Interviewer: The target is the competence protein ComEA from unclassified Gammaproteobacteria, possibly one domain of it, and the binder is a 92-residue minibinder.
Target sequence: MQVADNSMSGSDQTAMESAKVNVNKATVKELMKVKGMSAAKARAMVAYRKKHGDFKSLDDMKNVKGFKKMTDEQMKEMQDQLTVE
Starting binder sequence: MSLREILERMKEAIISLARRYNLSESEQLELLSYMYMFALDVQRLDFLSDEEKEDFADDFDNAVWRIVKELGIDNEAMYNVKLRAAERAKAQ

Backbone model:
Amino acid sequence: MQVADNSMSGSDQTAMESAKVNVNKATVKELMKVKGMSAAKARAMVAYRKKHGDFKSLDDMKNVKGFKKMTDEQMKEMQDQLTVE
Amino acid sequence: MSLREILERMKEAIISLARRYNLSESEQLELLSYMYMFALDVQRLDFLSDEEKEDFADDFDNAVWRIVKELGIDNEAMYNVKLRAAERAKAQ
């Protein structure tokens, strides 16, 4: 059963699909496969992790150059395609 | 007219053309490719500051995101457009 609300008792927030892109391991080209991810943002993600170390959570994306102007809608859509592990 | 206003008008024009003429996805991607070429040219303008170029890049990303959402463009097709544009940015 696919229900968009609380009737599903699974732990969806811990589900890591094999199709999600790992922000700590992905190349720029692999990040560019993410819907909404520009080449500039992909490069900024890689630069950030090289300078500051691995992303500990997707919330760290708010600190990356070029992500401050994203709406919550854009950010959530992008983060649904990403994982830290 | 500001670069932000230009991008907004380009976005509106692409969506309007796609809908008015019932453009195929391939034709929509061709219009987006021209928008990408414009963005690359803007990034090469020496009279723009680094901050202005960053602001434009953010506005461009938002405009493209909206076009893709409004027209329902397939992500794989869009990836190829993005890849092609990134390679052009590196061309000599």
Designer: Every structure and every outcome discussed here is computed; nothing has been measured.

Interviewer: Start with K82Q, on the binder's helix 4. Which label fits: beneficial, detrimental or neutral?
Designer: Detrimental, and by a wide margin, in the predictions. In the parent sequence, K82 reaches the target's M32, V34 and M37, hydrogen-bonding to their backbone, and its chain also lies against M32. Q82 is still polar, but it is shorter and carries no charge, which probably suits this spot less well. The variant's modelled placement is not dependable, so there are no new contacts to compare. The parent sequence stays as it is.

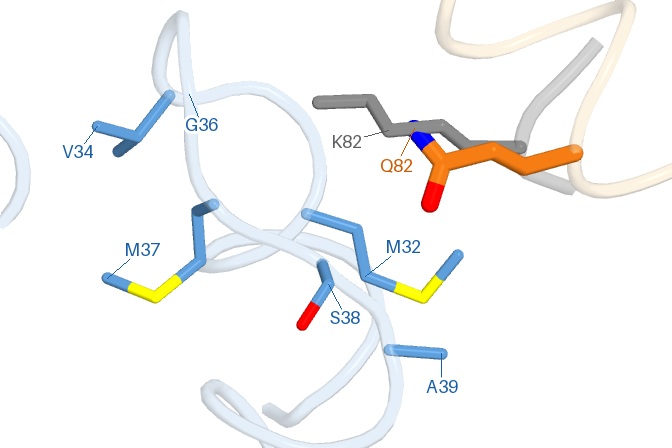
K82Q laid onto the earlier design's pose, with the old side chain in gray, the new one in orange and target residues including M32, V34 and M37 in blue. These views use one predicted model apiece and draw its polar contacts as dashes; a bond that most other predictions lack is treated as absent in the text.

Interviewer: Next is K69R, on the binder's helix 3. Does it reduce how well the binder holds onto the target?
Designer: Yes, the hold is predicted to be much weaker. The binder's K69 forms a salt bridge with the target's E77. Arginine keeps the positive charge, so charge alone can't account for the drop. My inference is that the bulkier end group fits poorly here, but the model gives no trustworthy pose to test that against. The edit is dropped.

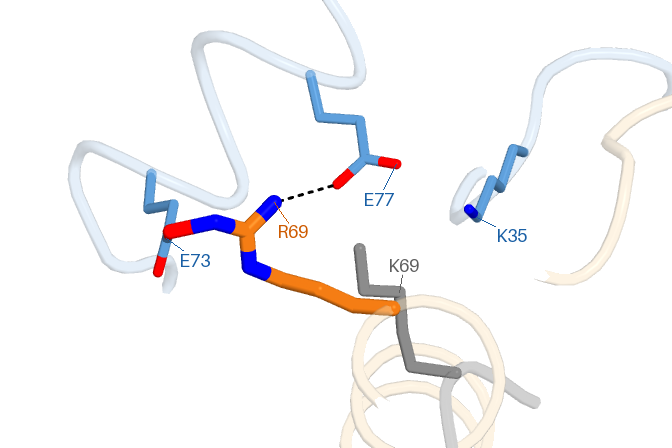
K69R on the binder, with the target's K35, E73 and E77.

Interviewer: Now a pair, D55N/K82F, on helices 3 and 4 of the binder. Rank it against the parent sequence: which is stronger?
Designer: The parent sequence, by a large predicted margin. D55 sits at the edge of the interface, with only a slight contact to the target's K69. K82 is the residue hydrogen-bonding to the backbone of M32, V34 and M37. Phenylalanine can't make those hydrogen bonds with its side chain, which may be much of the problem. Still, the two edits arrive together, so the share due to D55N is unknown. The variant has no reliable pose, and the parent sequence stands.

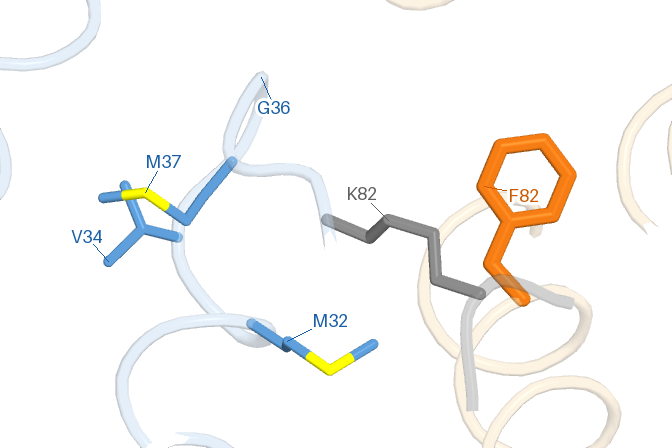
K82F on the binder, with the target's M32, V34, G36 and M37.

Interviewer: The same two positions again, as D55K/K82M. Beneficial, detrimental or neutral?
Designer: Detrimental, again heavily, according to the predictions. Methionine is long and flexible like lysine but has no charge, so it probably can't replace K82's polar contacts with the target's backbone. D55K also puts a positive charge near the target's K69, where repulsion is plausible. The pair doesn't separate those two effects, and the modelled binding is too uncertain to show new contacts. Neither edit is kept.

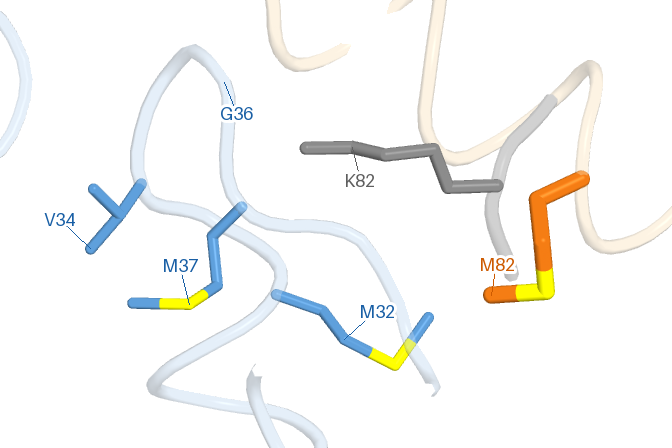
K82M on the binder, laid onto the earlier design's pose, with the target's M32, V34, G36 and M37.

Interviewer: N75A is a single edit near the start of helix 4. Does it reduce the binder's hold on the target?
Designer: Yes, the predicted hold falls sharply. In the parent sequence, N75 hydrogen-bonds to the backbone of the target's K33 and rests against K35. Alanine is small and has no polar group on its side chain, so it can't make that hydrogen bond, and this likely contributes to the loss. The model finds no convincing placement for the variant. N75 remains.

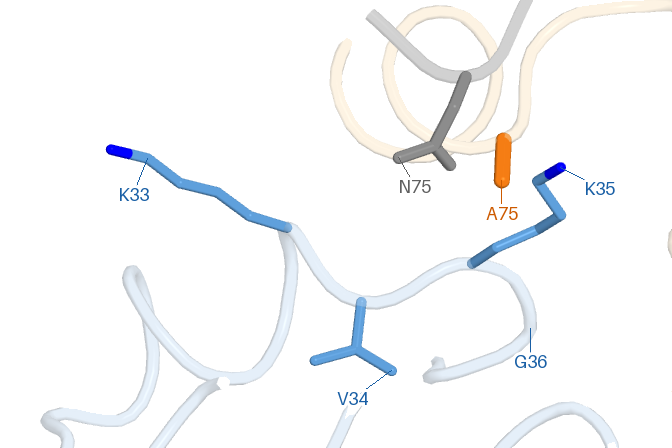
N75A on the binder, laid onto the earlier design's pose, with the target's K33, V34, K35 and G36.

Interviewer: D61N/K69L changes two positions on the binder's helix 3. Which ranks higher, this variant or the parent sequence?
Designer: The parent sequence is predicted to bind more strongly, by a clear margin. D61 hydrogen-bonds to the target's S38 and forms a salt bridge with K41, while the binder's K69 pairs with E77. Asparagine and leucine are both uncharged, so both salt bridges would be given up, a plausible reason for the drop. Which edit matters more can't be told, and the variant's pose is unreliable. The parent sequence carries on.

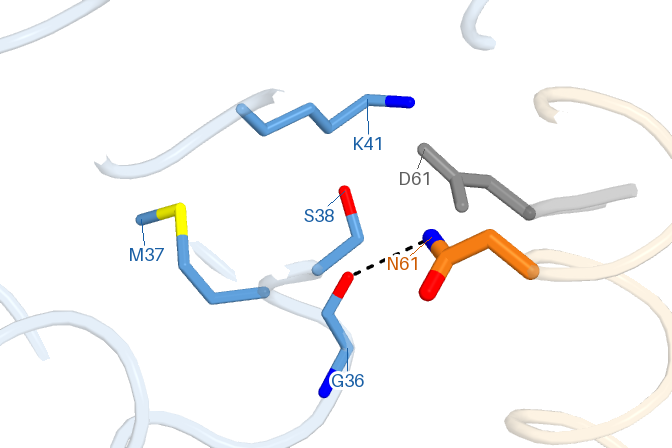
D61N on the binder, with the target's G36, M37, S38 and K41.

Interviewer: R4K/K69N touches helix 1 and helix 3 of the binder. What label does it get?
Designer: Beneficial, by a clear predicted margin. In the parent sequence, R4 lies near the target's K69, positive against positive; K4 has no lasting contact there. The binder's own K69 gives up its salt bridge with E77, and N69 hydrogen-bonds to the target's K35 instead. A neutral polar side chain may simply suit a lysine neighbor better than a positive one. The edits came together, so neither gets sole credit. Both are carried forward into the new parent sequence.

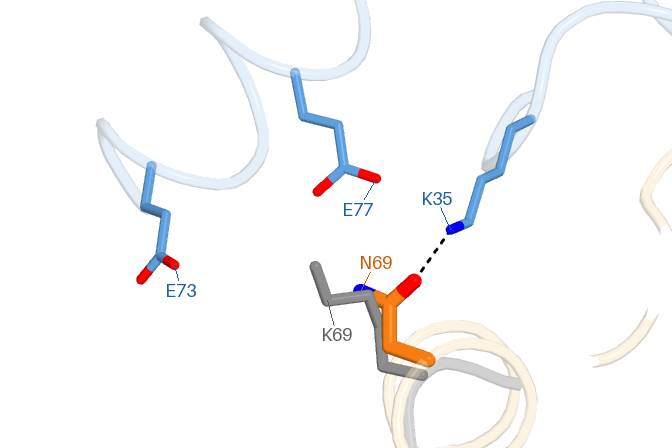
K69N on the binder, with the target's K35, E73 and E77.

Interviewer: From that new parent sequence, take D58Y/W65R, both on helix 3. Does the pair reduce the hold?
Designer: Yes, a large reduction is predicted. D58 lies against the target's K69, and W65 covers Q74 and E77. The pair removes a negative charge beside a lysine and swaps a broad aromatic surface for a charged chain, so lost charge pairing and lost packing are both reasonable suspects. The variant doesn't settle into a dependable pose, and nothing isolates either edit. Both are discarded.

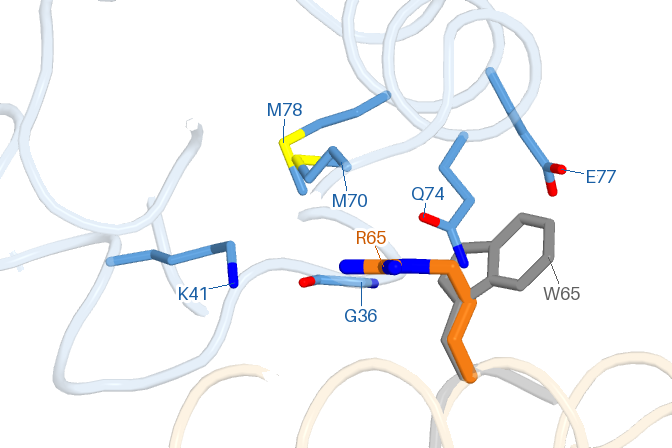
W65R on the binder, laid onto the earlier design's pose, with target residues including G36, M70, Q74 and E77.

Interviewer: L83F is on helix 4, next door to K82. Which ranks higher, the variant or the parent sequence?
Designer: The parent sequence, with a large predicted advantage. The listed contacts don't explain it: L83 packs against the target's K29, and so does F83. Phenylalanine is bulkier than leucine, so crowding is possible, but that is only a guess. Leucine stays.

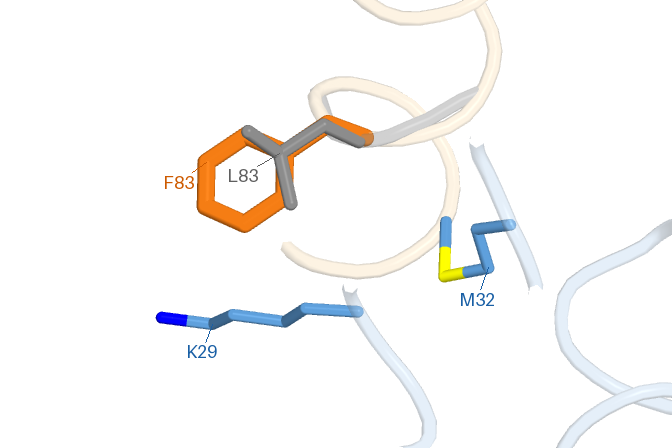
L83F on the binder, with the target's K29 and M32.

Interviewer: N62Q lengthens a side chain on helix 3 while keeping its amide group. Beneficial, detrimental or neutral?
Designer: Beneficial, with a clear predicted gain. N62 hydrogen-bonds to the target's Q74, and Q62 does the same. Nearby, the binder's D58 also comes to rest against the target's G66. The longer chain may let the same chemistry sit more comfortably, though the contacts change so little that they explain only part of the result. Q62 joins the parent sequence.

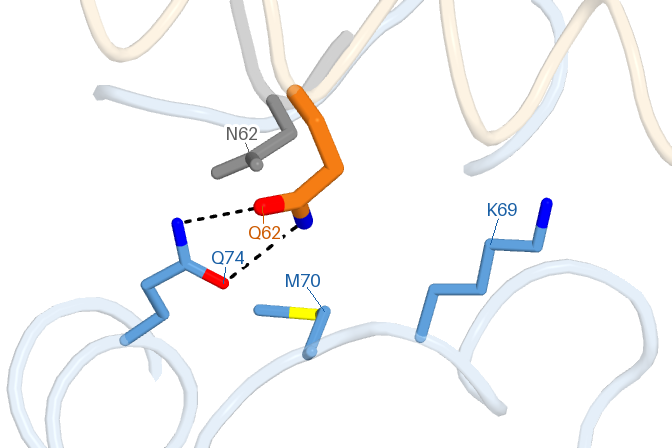
N62Q on the binder, with the target's K69, M70 and Q74.

Interviewer: D58R/N69G is another helix 3 pair. Does it weaken the binder's grip?
Designer: Yes, the grip is predicted to be far weaker. D58 packs against the target's G66 and K69, and N69 hydrogen-bonds to K35. Arginine brings positive charge toward a lysine, which probably repels, and glycine has no side chain to make N69's hydrogen bond. The split between them is unknown, since no variant tests either one alone and the pose can't be trusted. The parent sequence is unchanged.

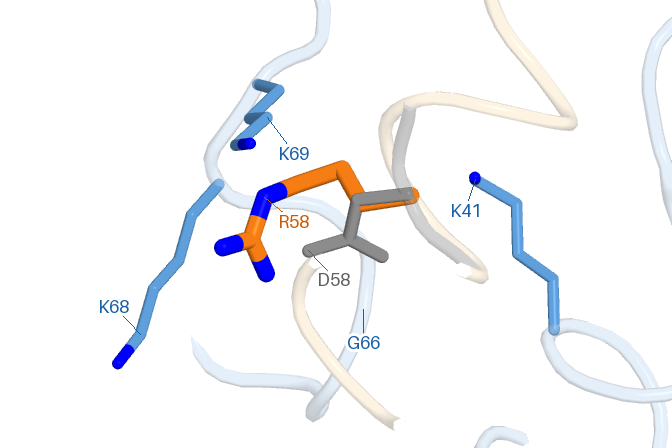
D58R on the binder, laid onto the earlier design's pose, with the target's K41, G66, K68 and K69.

Interviewer: M37D is on the binder's helix 2, not to be confused with the target's own M37. How does it rank against the parent sequence?
Designer: Neither comes out ahead; the two are predicted to be about equal. The binder's M37 makes no lasting contact with the target, and neither does D37. A position away from the interface can plausibly change from greasy to charged with little effect on binding. The edit isn't carried forward.

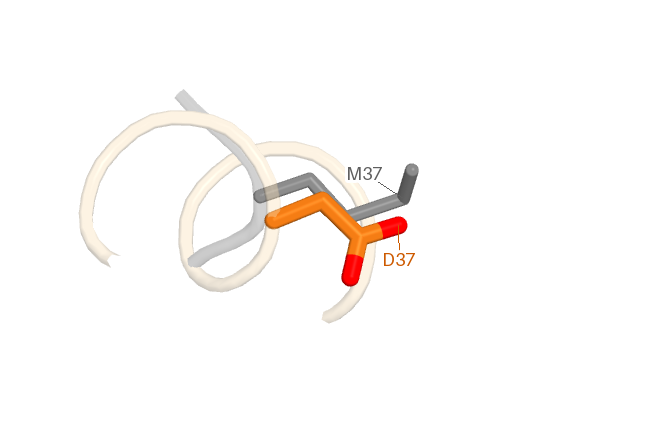
M37D on the binder, where no target residue is close enough to be drawn.

Interviewer: A86Y puts a large aromatic side chain near the end of helix 4. Which label?
Designer: Beneficial, by a clear margin in the predictions. A86 makes only slight contact with the target's M32 and A39. Y86 packs against V28, K29 and M32, and its neighbor E87 gains a salt bridge with K29. The larger aromatic surface probably covers a patch that alanine is too small to reach. Y86 becomes part of the parent sequence.

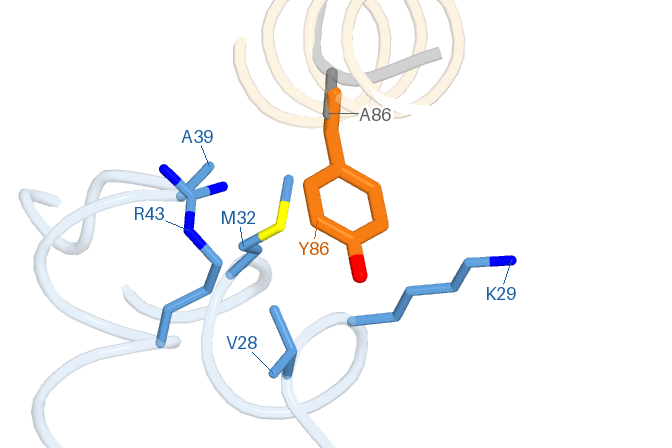
A86Y on the binder, with target residues including V28, K29, M32 and A39.

Interviewer: M37D returns, now joined by V81F on helix 4. Does M37D/V81F reduce the hold on the target?
Designer: No, the hold is predicted to become clearly firmer. The contacts don't say why: neither position has a lasting contact with the target, before or after. M37D alone came out neutral in an earlier parent sequence, which hints that V81F matters, but V81F hasn't been tested by itself. An effect within the binder's own fold is possible. Both edits are carried forward.

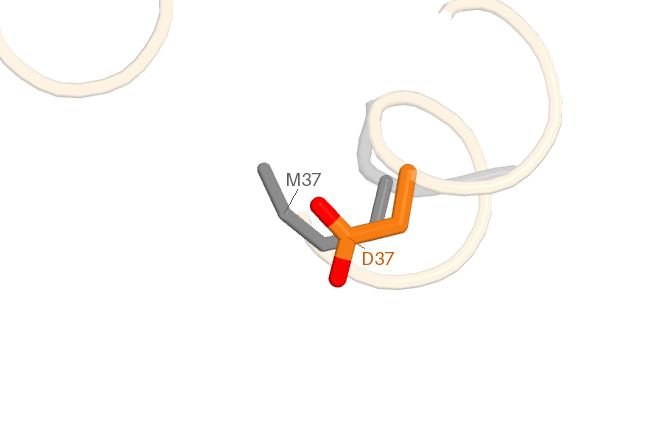
M37D on the binder, again with no target residue close enough to be drawn.

Interviewer: L17V/W65Y pairs a helix 1 edit with one on helix 3. Which binds more strongly, this variant or the parent sequence?
Designer: Neither; they are predicted to be roughly equivalent. L17 has no lasting contact with the target, and V17 has none either. W65 packs against the target's G36, M70 and Q74. Y65 keeps only the Q74 packing but adds a hydrogen bond to E77. The smaller aromatic ring may trade some surface for that polar contact, leaving little net change. The parent sequence keeps L17 and W65.

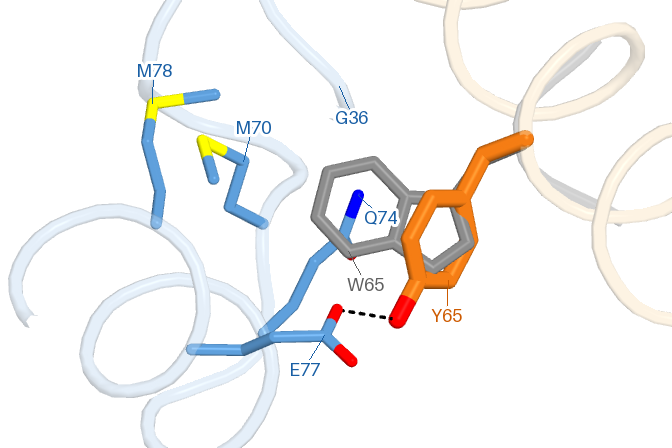
W65Y on the binder, with target residues including G36, M70, Q74 and E77.

Interviewer: E87W is beside Y86 on helix 4. Beneficial, detrimental or neutral?
Designer: Detrimental, by a clear predicted margin. E87 forms a salt bridge with the target's K29, whereas W87 has no lasting contact with the target. Losing the negative charge that pairs with K29 is the likeliest reason, and the added aromatic bulk doesn't make up for it. E87 stays.

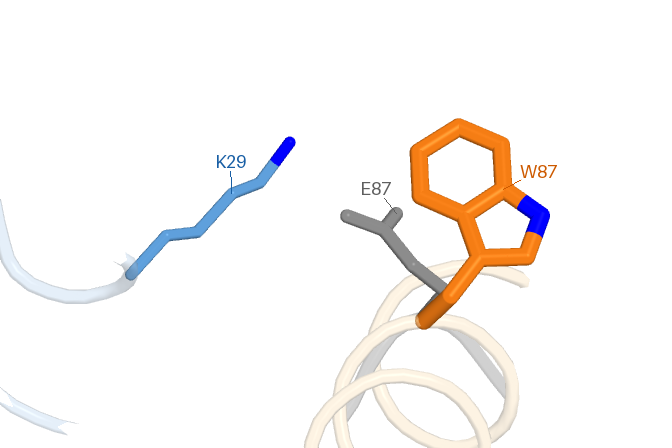
E87W on the binder, with the target's K29.

Interviewer: Y79K/Y86V changes two tyrosines on helix 4. Does it reduce the hold?
Designer: Yes, the hold is predicted to be clearly weaker. Y79 hydrogen-bonds to the backbone of the target's K29 and packs against M32 and K33; K79 keeps only the K33 packing. Y86 covers V28, K29, M32 and A39, while V86 touches only M32. Elsewhere, N69 and N75 lose their hydrogen bonds to the target, though D58 gains a salt bridge with K41 and L83 packs against M32. Less aromatic surface is a likely cause, but the two edits can't be separated. The parent sequence remains.

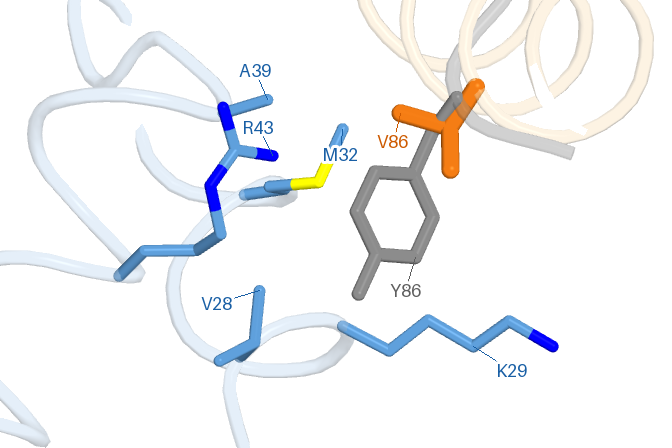
Y86V on the binder, with target residues including V28, K29, M32 and A39.

Interviewer: Which design is the overall best, then?
Designer: The parent sequence left standing, which carries R4K, K69N, N62Q, A86Y, M37D and V81F. It is predicted to bind far more strongly than the starting design, and its modelled interface is a confident one.
Final binder sequence: MSLKEILERMKEAIISLARRYNLSESEQLELLSYMYDFALDVQRLDFLSDEEKEDFADDFDQAVWRIVNELGIDNEAMYNFKLRAYERAKAQ

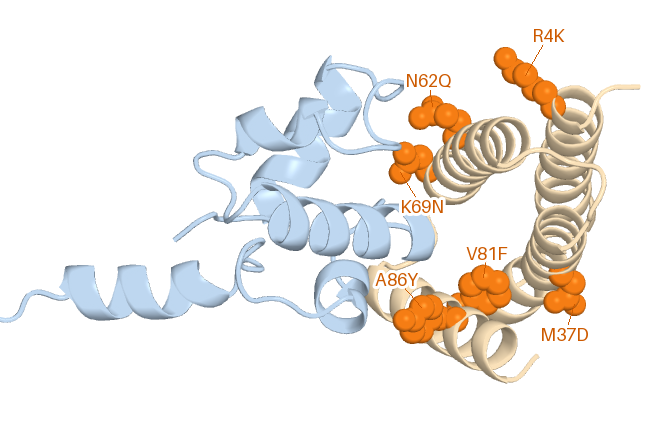
The whole final complex, target in pale blue and binder in pale orange, with the side chains that differ from the start as orange spheres.

Interviewer: What does this target want from a binder?
Designer: The predictions favor two binder helices with different jobs. Helix 3 meets the target's lysines with acids: E54 pairs with K65, D55 with K69 and D61 with K41, while D58 rests against G66 and K69. Edits at D55, D58 and D61 always came in losing pairs, so the case for each acid alone is suggestive, not settled.

On the same helix, position 62 favors glutamine over asparagine, facing Q74. Position 65 seems to want an aromatic: tryptophan and tyrosine look equivalent, while arginine appeared only in a losing pair. Position 69 does well with asparagine facing K35, though that gain came alongside R4K; arginine there did badly by itself.

On helix 4, keep K82 and N75 for their hydrogen bonds to the target's backbone. Glutamine at 82 and alanine at 75 each failed alone. Position 86 favors a large aromatic over V28, K29 and M32, and 87 an acid for K29. Y79 appears useful, but was tested only together with Y86. Leucine at 83 is favored over phenylalanine, for reasons the contacts don't show.

What to avoid is extra positive charge facing the target's lysines, and small or uncharged replacements where a side chain already has a polar partner. K82 is the exception on charge, because it meets backbone. Finally, M37D/V81F is a reminder that a predicted gain can come from positions with no lasting contact at all.